Designing a helical minibinder for a DUF7344 protein

The target is a DUF7344 domain-containing protein from Halobacteria.

Target sequence: MTSSSPPSDSAVLSPLSLDTVLELLANQRRRFALYSLLTADGSSVEFEPLIEDVATLEAALTEDALTRERYQDVAADLYQWHLPVLDDVGIIDYDPRQDLIRVFEDSCLRKWTLRVQQDEFL

Starting binder, 92 residues: NKKIIKYLEKKFKKRFEELEEKRKKEKKLSKDEKFERAEELYEKLKKFKKLLKKFSEESLPEIVELIEEIAEKSIFAAKIAFQILIRVLENQ

The predicted pose of the binder on its target:
């Protein structure tokens, strides 16, 4: 995104591209994580409540009870894959030592996540 | 629908705040109690999906009551259900 526009405006707004947003939304478990992260009050989310939210929503949508195996699978997948992806694109800052996730708002991601959420449950 | 949407937004904002305060005072659940809550939540979310697929003005009170019941099990799930309901009402 290079243009004759003032660079400082672009740097300040550094919003996610549509391509990046759509890539983030292309995985079901990552969508559930995003729903939880963007629904949370405040700017910080603990890792364990995120796991519970995602695992519970998955159980409800797949018509399976929440099991310890599902919970552990969700925890491992979020820790090893989805949280690093979200951190790499800049919408979260996750420090495993603190077990805390700081969430940064992006208007494009929020808008598309809410729209996708509607289709997920209709 | 604007009047009903505004009413529901105010109602559920207050309700979610009350439930979050209540959760701070609750004792921690055992593993078995967490899974029982998840099973109950699963059944309510399944019912919510059915009612929303056949949404009508007649079903709105039942949907609202169900979101309140969902909120007793999971504030997160209820917030999602509520956002979906508002979207449906905006598209009427």
């Amino acid at each position: 995104m290079t243009s004759s526009s003032p660079p400082s405006d672009s740097a300040v707004l550094s919003p996610l591209s549509l391509d990046t947003v759509l890539e983030l939304l292309a995985n079901q478990r990552r969508r559930f994580a995003l729903y939880s992260l963007l629904t949370a009050d405040g700017s910080s989310v603990e890792f364990e409540p995120l796991i519970e939210d995602v695992a519970t929503l998955e159980a409800a949508l797949t018509e399976d009870a929440l099991t310890r195996e599902r919970y552990q699978d969700v925890a491992a997948d979020l820790y090893q894959w989805h949280l690093p992806v979200l951190d790499d694109v800049g919408i979260i800052d996750y420090d495993p030592r603190q077990d805390l996730i700081r969430v940064f708002e992006d208007s494009c991601l929020r808008k598309w996540t809410l729209r996708v959420q509607q289709d997920e449950f209709l | 629908n604007k009047k009903i949407i505004k009413y529901l937004e105010k109602k559920f904002k207050k309700r979610f705040e009350e439930l979050e305060e209540k959760r701070k005072k609750e004792k921690k659940l055992s593993k078995d109690e967490k899974f029982e809550r998840a099973e109950e939540l699963y059944e309510k979310l399944k019912k919510f999906k059915k009612l929303l697929k056949k949404f009508s003005e007649e079903s709105l009170p039942e949907i609202v009551e169900l979101i309140e019941e969902i909120a007793e099990k999971s504030i997160f799930a209820a917030k999602i259900a509520f956002q979906i309901l508002i979207r449906v009402l905006e598209n009427q």

The site combines hydrophobic patches with acidic side chains. Binder helix 2 lies along target residues Glu52, Thr56, Ala59 and Ala60 and the loop leading to Arg68. Binder helix 4 meets the target around Tyr35, Thr39 and Leu57, and from Gln117 to Leu122.

All structures and outcomes here are computed predictions, and none has been checked by experiment. Each variant is built on and compared with the working design, the best sequence so far, which is initially the starting binder.

Problem. What does R87Y, on helix 4, do?

Solution. Predicted binding is essentially unchanged. Binder Arg87 hydrogen-bonds to target Gln118, whereas the tyrosine rests against target Leu122. Elsewhere, hydrogen bonds form to target Ala60 and Asp53, and a salt bridge to target Glu52 disappears. The gains and losses may balance. The swap is not kept.

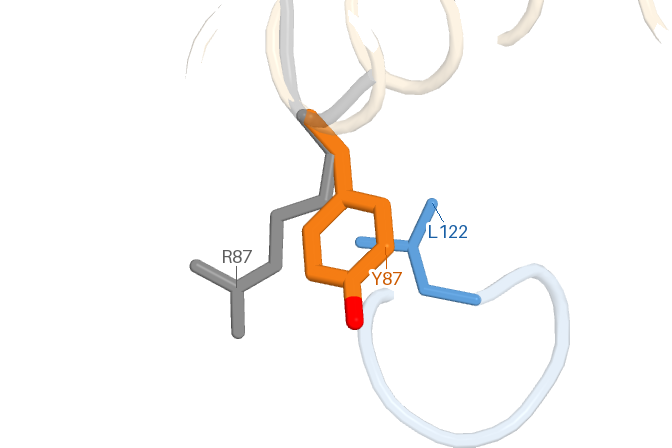
R87Y near target Leu122, with the old binder overlaid on the new pose; old side chains are gray, new ones orange and target residues blue. Only one of the repeated predictions is pictured each time, with dashes for its possible hydrogen bonds; the text goes by what most predictions agree on, which may be fewer bonds.

Problem. How does a variant with K46N, K79R and I80D fare?

Solution. It underperforms in silico and is dropped. In the working design, binder Lys46 has no stable partner, Lys79 pairs with target Asp41, and Ile80 lies against target Gln117 and Phe121. The variant cannot be placed reliably on the target. A carboxylate in place of a hydrophobic contact is a plausible cause, though the swaps are not separated.

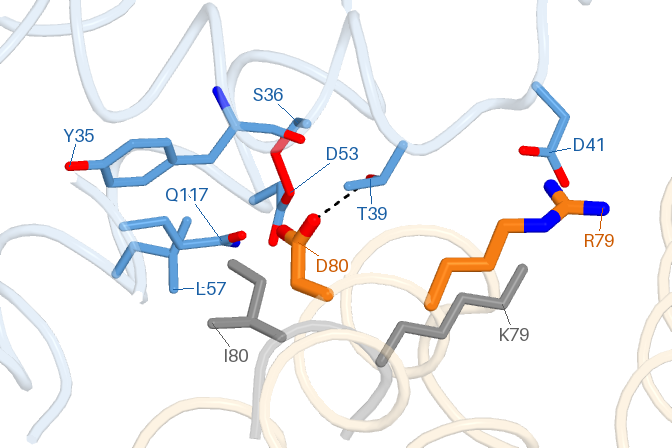
I80D and K79R, with target residues including Thr39, Asp41, Leu57 and Gln117.

Problem. What follows from pairing L52I with R87S?

Solution. Predicted binding stays about level, so neither swap is adopted. Binder position 52, on helix 2, makes no lasting target contact with either side chain. The short binder Ser87 gives up arginine's hydrogen bond to target Gln118 and only grazes Leu122, which suggests that this bond is dispensable.

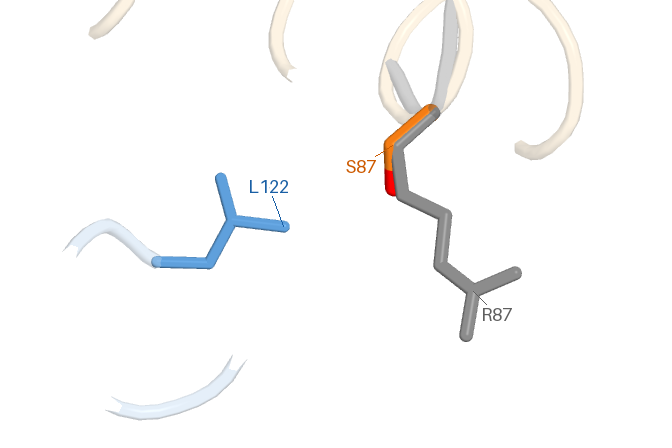
R87S beside target Leu122, with the old binder overlaid on the new pose.

Problem. Does R87H alone make a difference?

Solution. The prediction is much the same. Like tyrosine, histidine exchanges the contact with target Gln118 for packing against Leu122. Binder position 87 seems to accept quite different chemistries, and the working design retains arginine.

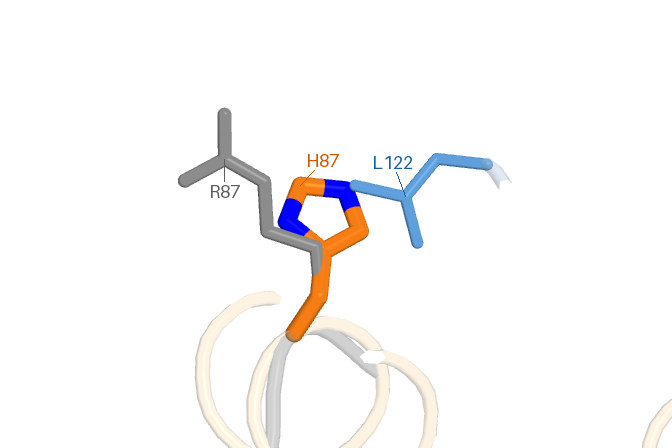
R87H and target Leu122, with the old binder superimposed on the new pose.

Problem. What happens when F35M and F76H accompany R87H?

Solution. Predicted binding is again about unchanged, and the swaps are set aside. Binder Phe35 covers target Leu66, Thr67 and Arg68, while methionine just brushes the latter two. Binder Phe76 nestles among target Tyr35, Ser36, Thr39, Asp53 and Leu57, while histidine retains only Thr39. Binder His87 touches target Gln118. Added helix 2 packing against target Leu57, Ala60 and Leu66 may offset the losses.

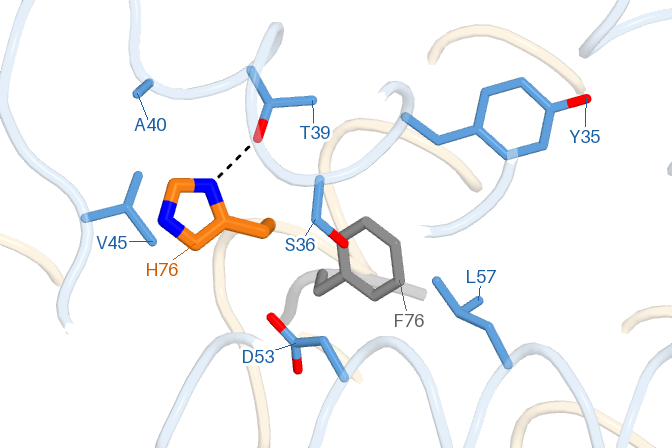
F76H among target residues including Tyr35, Ser36, Thr39, Asp53 and Leu57.

Problem. What is the effect of A38Q, on helix 2?

Solution. The variant roughly ties the working design in silico and is not retained. Binder Ala38 touches target Leu66. Glutamine instead hydrogen-bonds to target Thr56, Tyr71 and the backbone of Glu52. These bonds may only repay the cost of taking a flexible, polar side chain out of water.

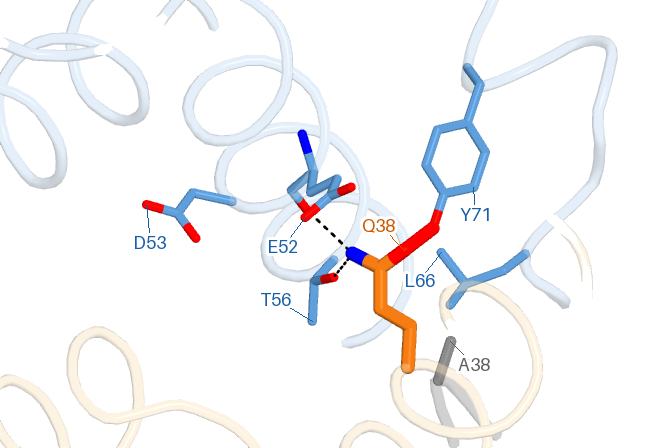
A38Q with target Glu52, Asp53, Thr56, Leu66 and Tyr71.

Problem. How does the interface respond to F76W?

Solution. Predicted binding is greatly reduced. Binder Phe76 fits between target Tyr35, Thr39, Leu57 and their neighbours, but with tryptophan no dependable arrangement of the complex emerges. Since the smaller histidine is tolerated alongside other swaps, the double ring is probably too large for this space. Phenylalanine stays.

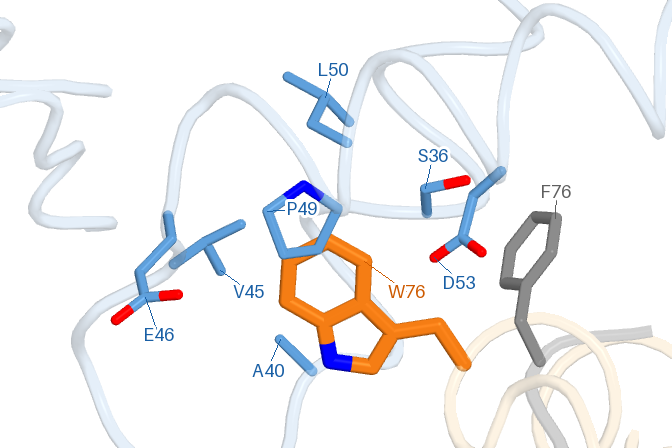
F76W with target residues including Ser36, Val45, Pro49 and Asp53.

Problem. What comes of combining L52I and I80L?

Solution. This variant outperforms the working design by a wide margin in silico, and both swaps are carried forward. Binder Ile52 has no persistent target contact, and Leu80 meets target Gln117 and Phe121 just as isoleucine does. Binder Ala38 gains packing with target Tyr71, and binder Tyr42 with target Thr56 and Leu66, while a salt bridge to target Glu52 and a hydrogen bond to Gln117 are lost.

Leucine branches farther from the backbone than isoleucine and may seat helix 4 better. The earlier neutral variant containing L52I also points toward I80L, but neither swap is tested alone.

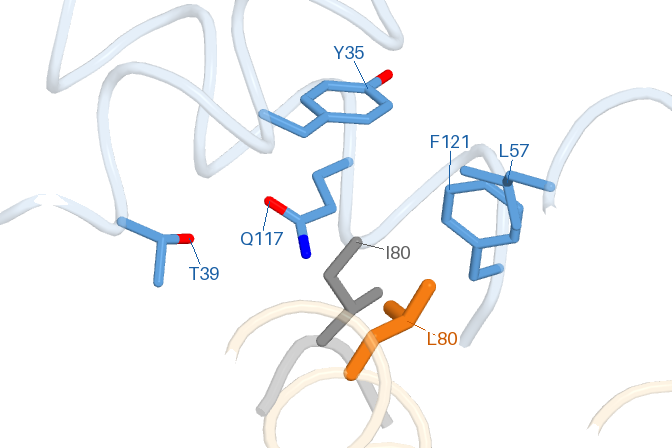
I80L with target Tyr35, Thr39, Leu57, Gln117 and Phe121.

Problem. Where do K79L and R87F lead?

Solution. Predicted binding hardly moves, and neither is kept. Binder Leu79 packs against target Thr39, which lysine now only skims. Binder Phe87 adds target Gln118 to the Leu122 contact that arginine makes here. Helix 2 gains some contacts but loses packing with target Thr56 and Tyr71, so the added hydrophobic surface may simply redistribute the interface.

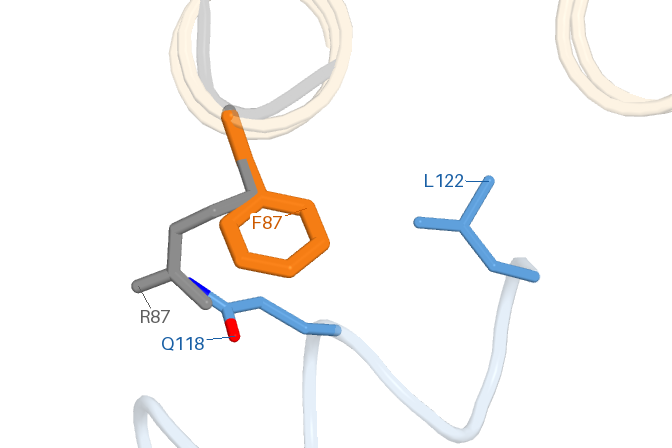
R87F near target Gln118 and Leu122, with the old binder overlaid on the new pose.

Problem. What does A38Y do?

Solution. It sharply reduces predicted binding and is discarded. Binder Ala38 now sits against target Glu52 and Tyr71. Tyrosine hydrogen-bonds to that glutamate and reaches target Leu66, but binder Tyr42 loses its packing with target Thr56 and Leu66. The new ring likely crowds a place where the helix approaches the target closely.

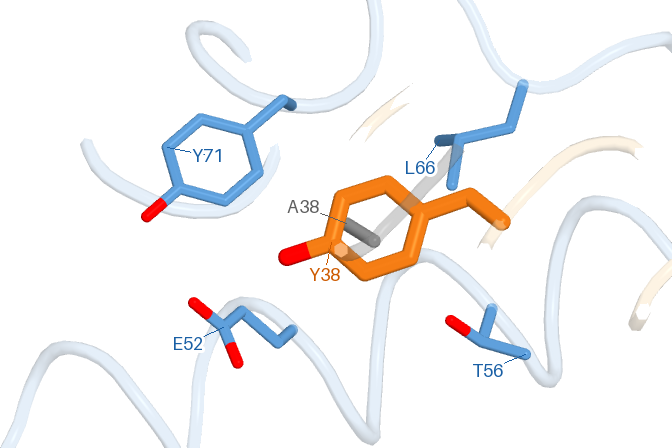
A38Y with target Glu52, Thr56, Leu66 and Tyr71.

Problem. How do D32Q, L41S and Y42W perform together?

Solution. They underperform badly in silico and are rejected. In the working design, binder Asp32 forms a salt bridge with target Arg68, binder Leu41 touches target Thr56, and binder Tyr42 spreads over the target's helix and loop between Thr56 and Leu66. The variant's placement is too uncertain to assign contacts. Lost charge, lost packing or added bulk could each contribute.

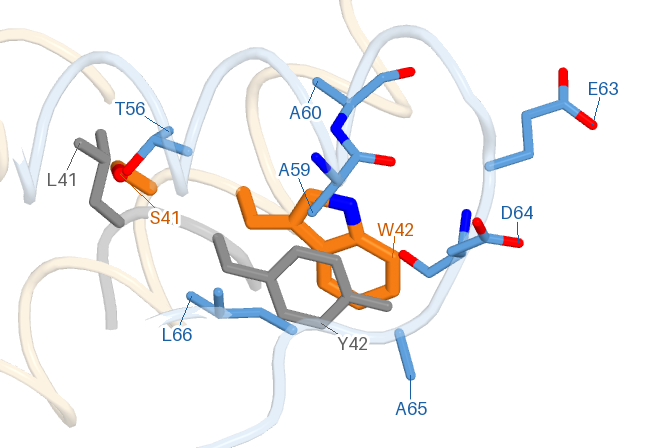
Y42W and L41S, with target residues including Thr56, Ala59, Asp64 and Leu66.

Problem. What is the result of A38V?

Solution. Predicted binding is reduced, so alanine remains. Valine keeps the contact with target Glu52 and exchanges Tyr71 for Thr56 and Leu66. Binder Tyr42 loses its hydrogen bond to the target's Asp64 backbone. Glutamine is tolerated here in the starting binder, so the difficulty may be rigid or branched bulk more than size alone.

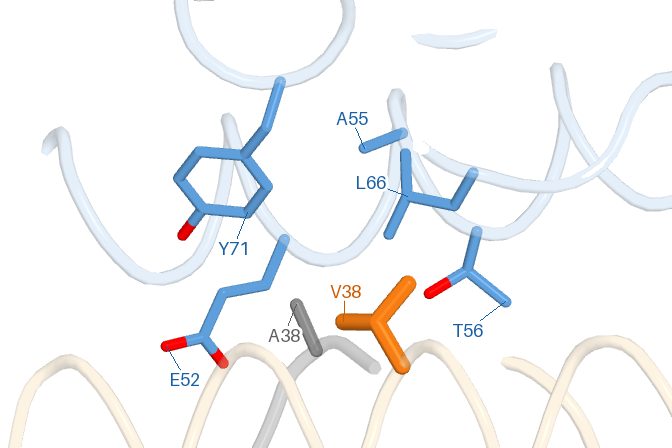
A38V with target Glu52, Ala55, Thr56, Leu66 and Tyr71.

Problem. Does K28R, in a binder loop, alter the outcome?

Solution. Predicted binding is effectively unchanged, and lysine is retained. Binder Lys28 has no regular partner, while arginine forms a salt bridge with target Asp99. Charge pairs at the edge of an interface compete with water, which may explain why this one adds nothing evident.

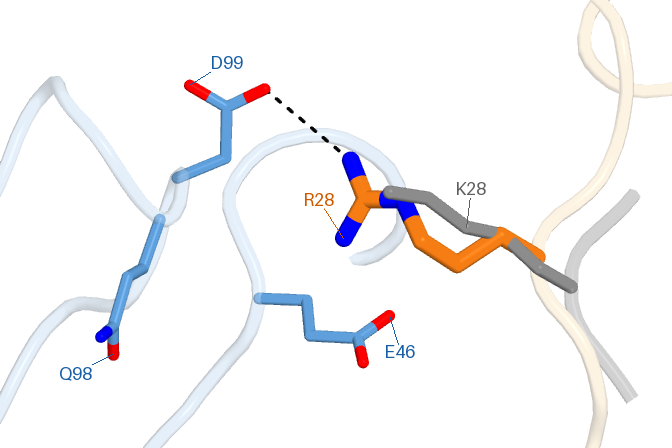
K28R with target Glu46, Gln98 and Asp99.

Problem. What happens with L45W, K73Y and S74H?

Solution. Predicted binding falls steeply, and the working design stands. Binder position 45 moves from target Thr56 to Ala60. Binder Tyr73, on helix 3, loses lysine's faint contact with target Glu52, while binder His74 preserves serine's hydrogen bond to target Asp53 and also packs there. The whole binder shifts, and its Arg37 loses a salt bridge to target Glu52. The larger rings may push it out of register, but no single swap can be blamed.

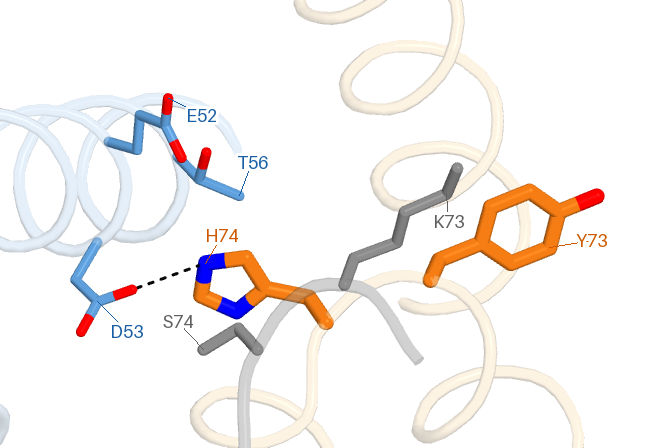
S74H and K73Y with target Glu52, Asp53 and Thr56.

Problem. How does Y42A compare with the working design?

Solution. Predicted binding is greatly improved, and the swap is carried forward. Binder Tyr42 contacts target Thr56, Ala59, Ala60, Ala65 and Leu66 and hydrogen-bonds to the Asp64 backbone. Alanine touches only target Ala59. Binder Lys46 takes over the backbone bond and, with binder Leu45, settles against target Ala60, although other packing on target Thr56 and Tyr71 is lost. A small side chain may let helix 2 sit more comfortably, which the contacts alone would not suggest.

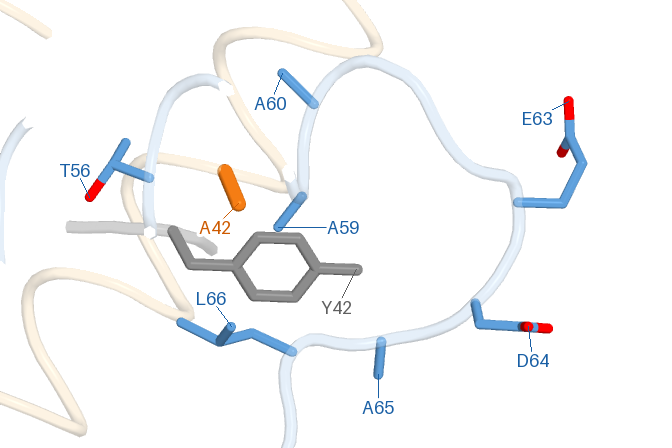
Y42A with target residues including Thr56, Ala59, Ala60, Asp64 and Leu66.

Problem. What do K34Y, K49L and A77I do together?

Solution. The variant outperforms the working design in silico and replaces it. Binder Tyr34 extends lysine's contact with target Glu48 across Pro49 and Glu52. Binder Leu49 stays against target Phe121 but gives up a hydrogen bond to the Ala60 backbone. Binder Ile77 reaches target Thr56 and Leu57, where alanine has no consistent contact. Broader nonpolar packing is a likely reason, though each swap's share is unknown.

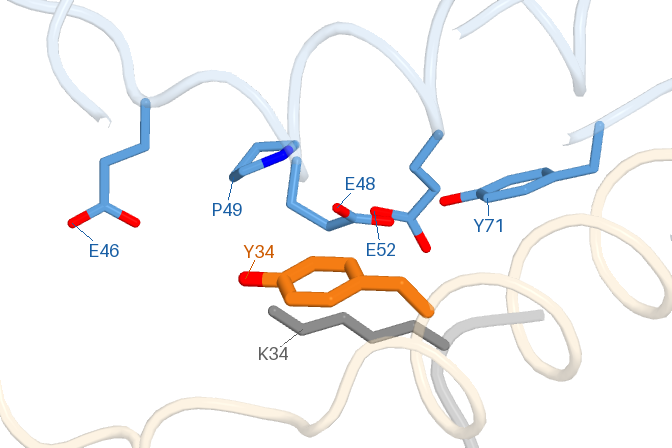
K34Y with target Glu46, Glu48, Pro49, Glu52 and Tyr71.

The best design overall carries K34Y, Y42A, K49L, L52I, A77I and I80L. It far outperforms the starting binder in silico, and its interface is predicted with confidence.

Final sequence: NKKIIKYLEKKFKKRFEELEEKRKKEKKLSKDEYFERAEELAEKLKKFLKLIKKFSEESLPEIVELIEEIAEKSIFIAKLAFQILIRVLENQ

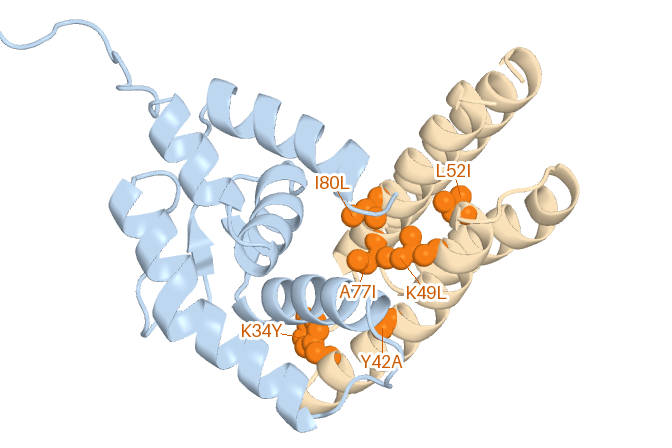
The final complex, with the target pale blue, the binder pale orange and side chains that differ from the start as orange spheres.

The predictions favor a binder whose helix 4 offers well-fitted hydrophobic side chains: Phe76 among target Tyr35, Thr39 and Leu57, Ile77 against target Thr56 and Leu57, and Leu80 and Ile84 around target Phe121. On helix 2, they favor alanine at 38 and 42, facing the target stretch from Glu52 to Ala59. In the best design, the binder's aromatic Tyr34 and Phe35 and aliphatic Leu45 and Leu49 flank these small residues. Binder Asp32 and Arg37 complement the charges of target Arg68 and Glu52, and binder Lys46 bonds to the backbone of the target loop.

Binder position 87 is permissive, and extra polar contacts at 28 or 38 bring no clear predicted gain. The predictions argue against tryptophan at 76 and rigid or branched side chains at 38. Less certainly, because those swaps come in groups, they also disfavor a negative charge at 80 and bulky rings at 45, 73 and 74.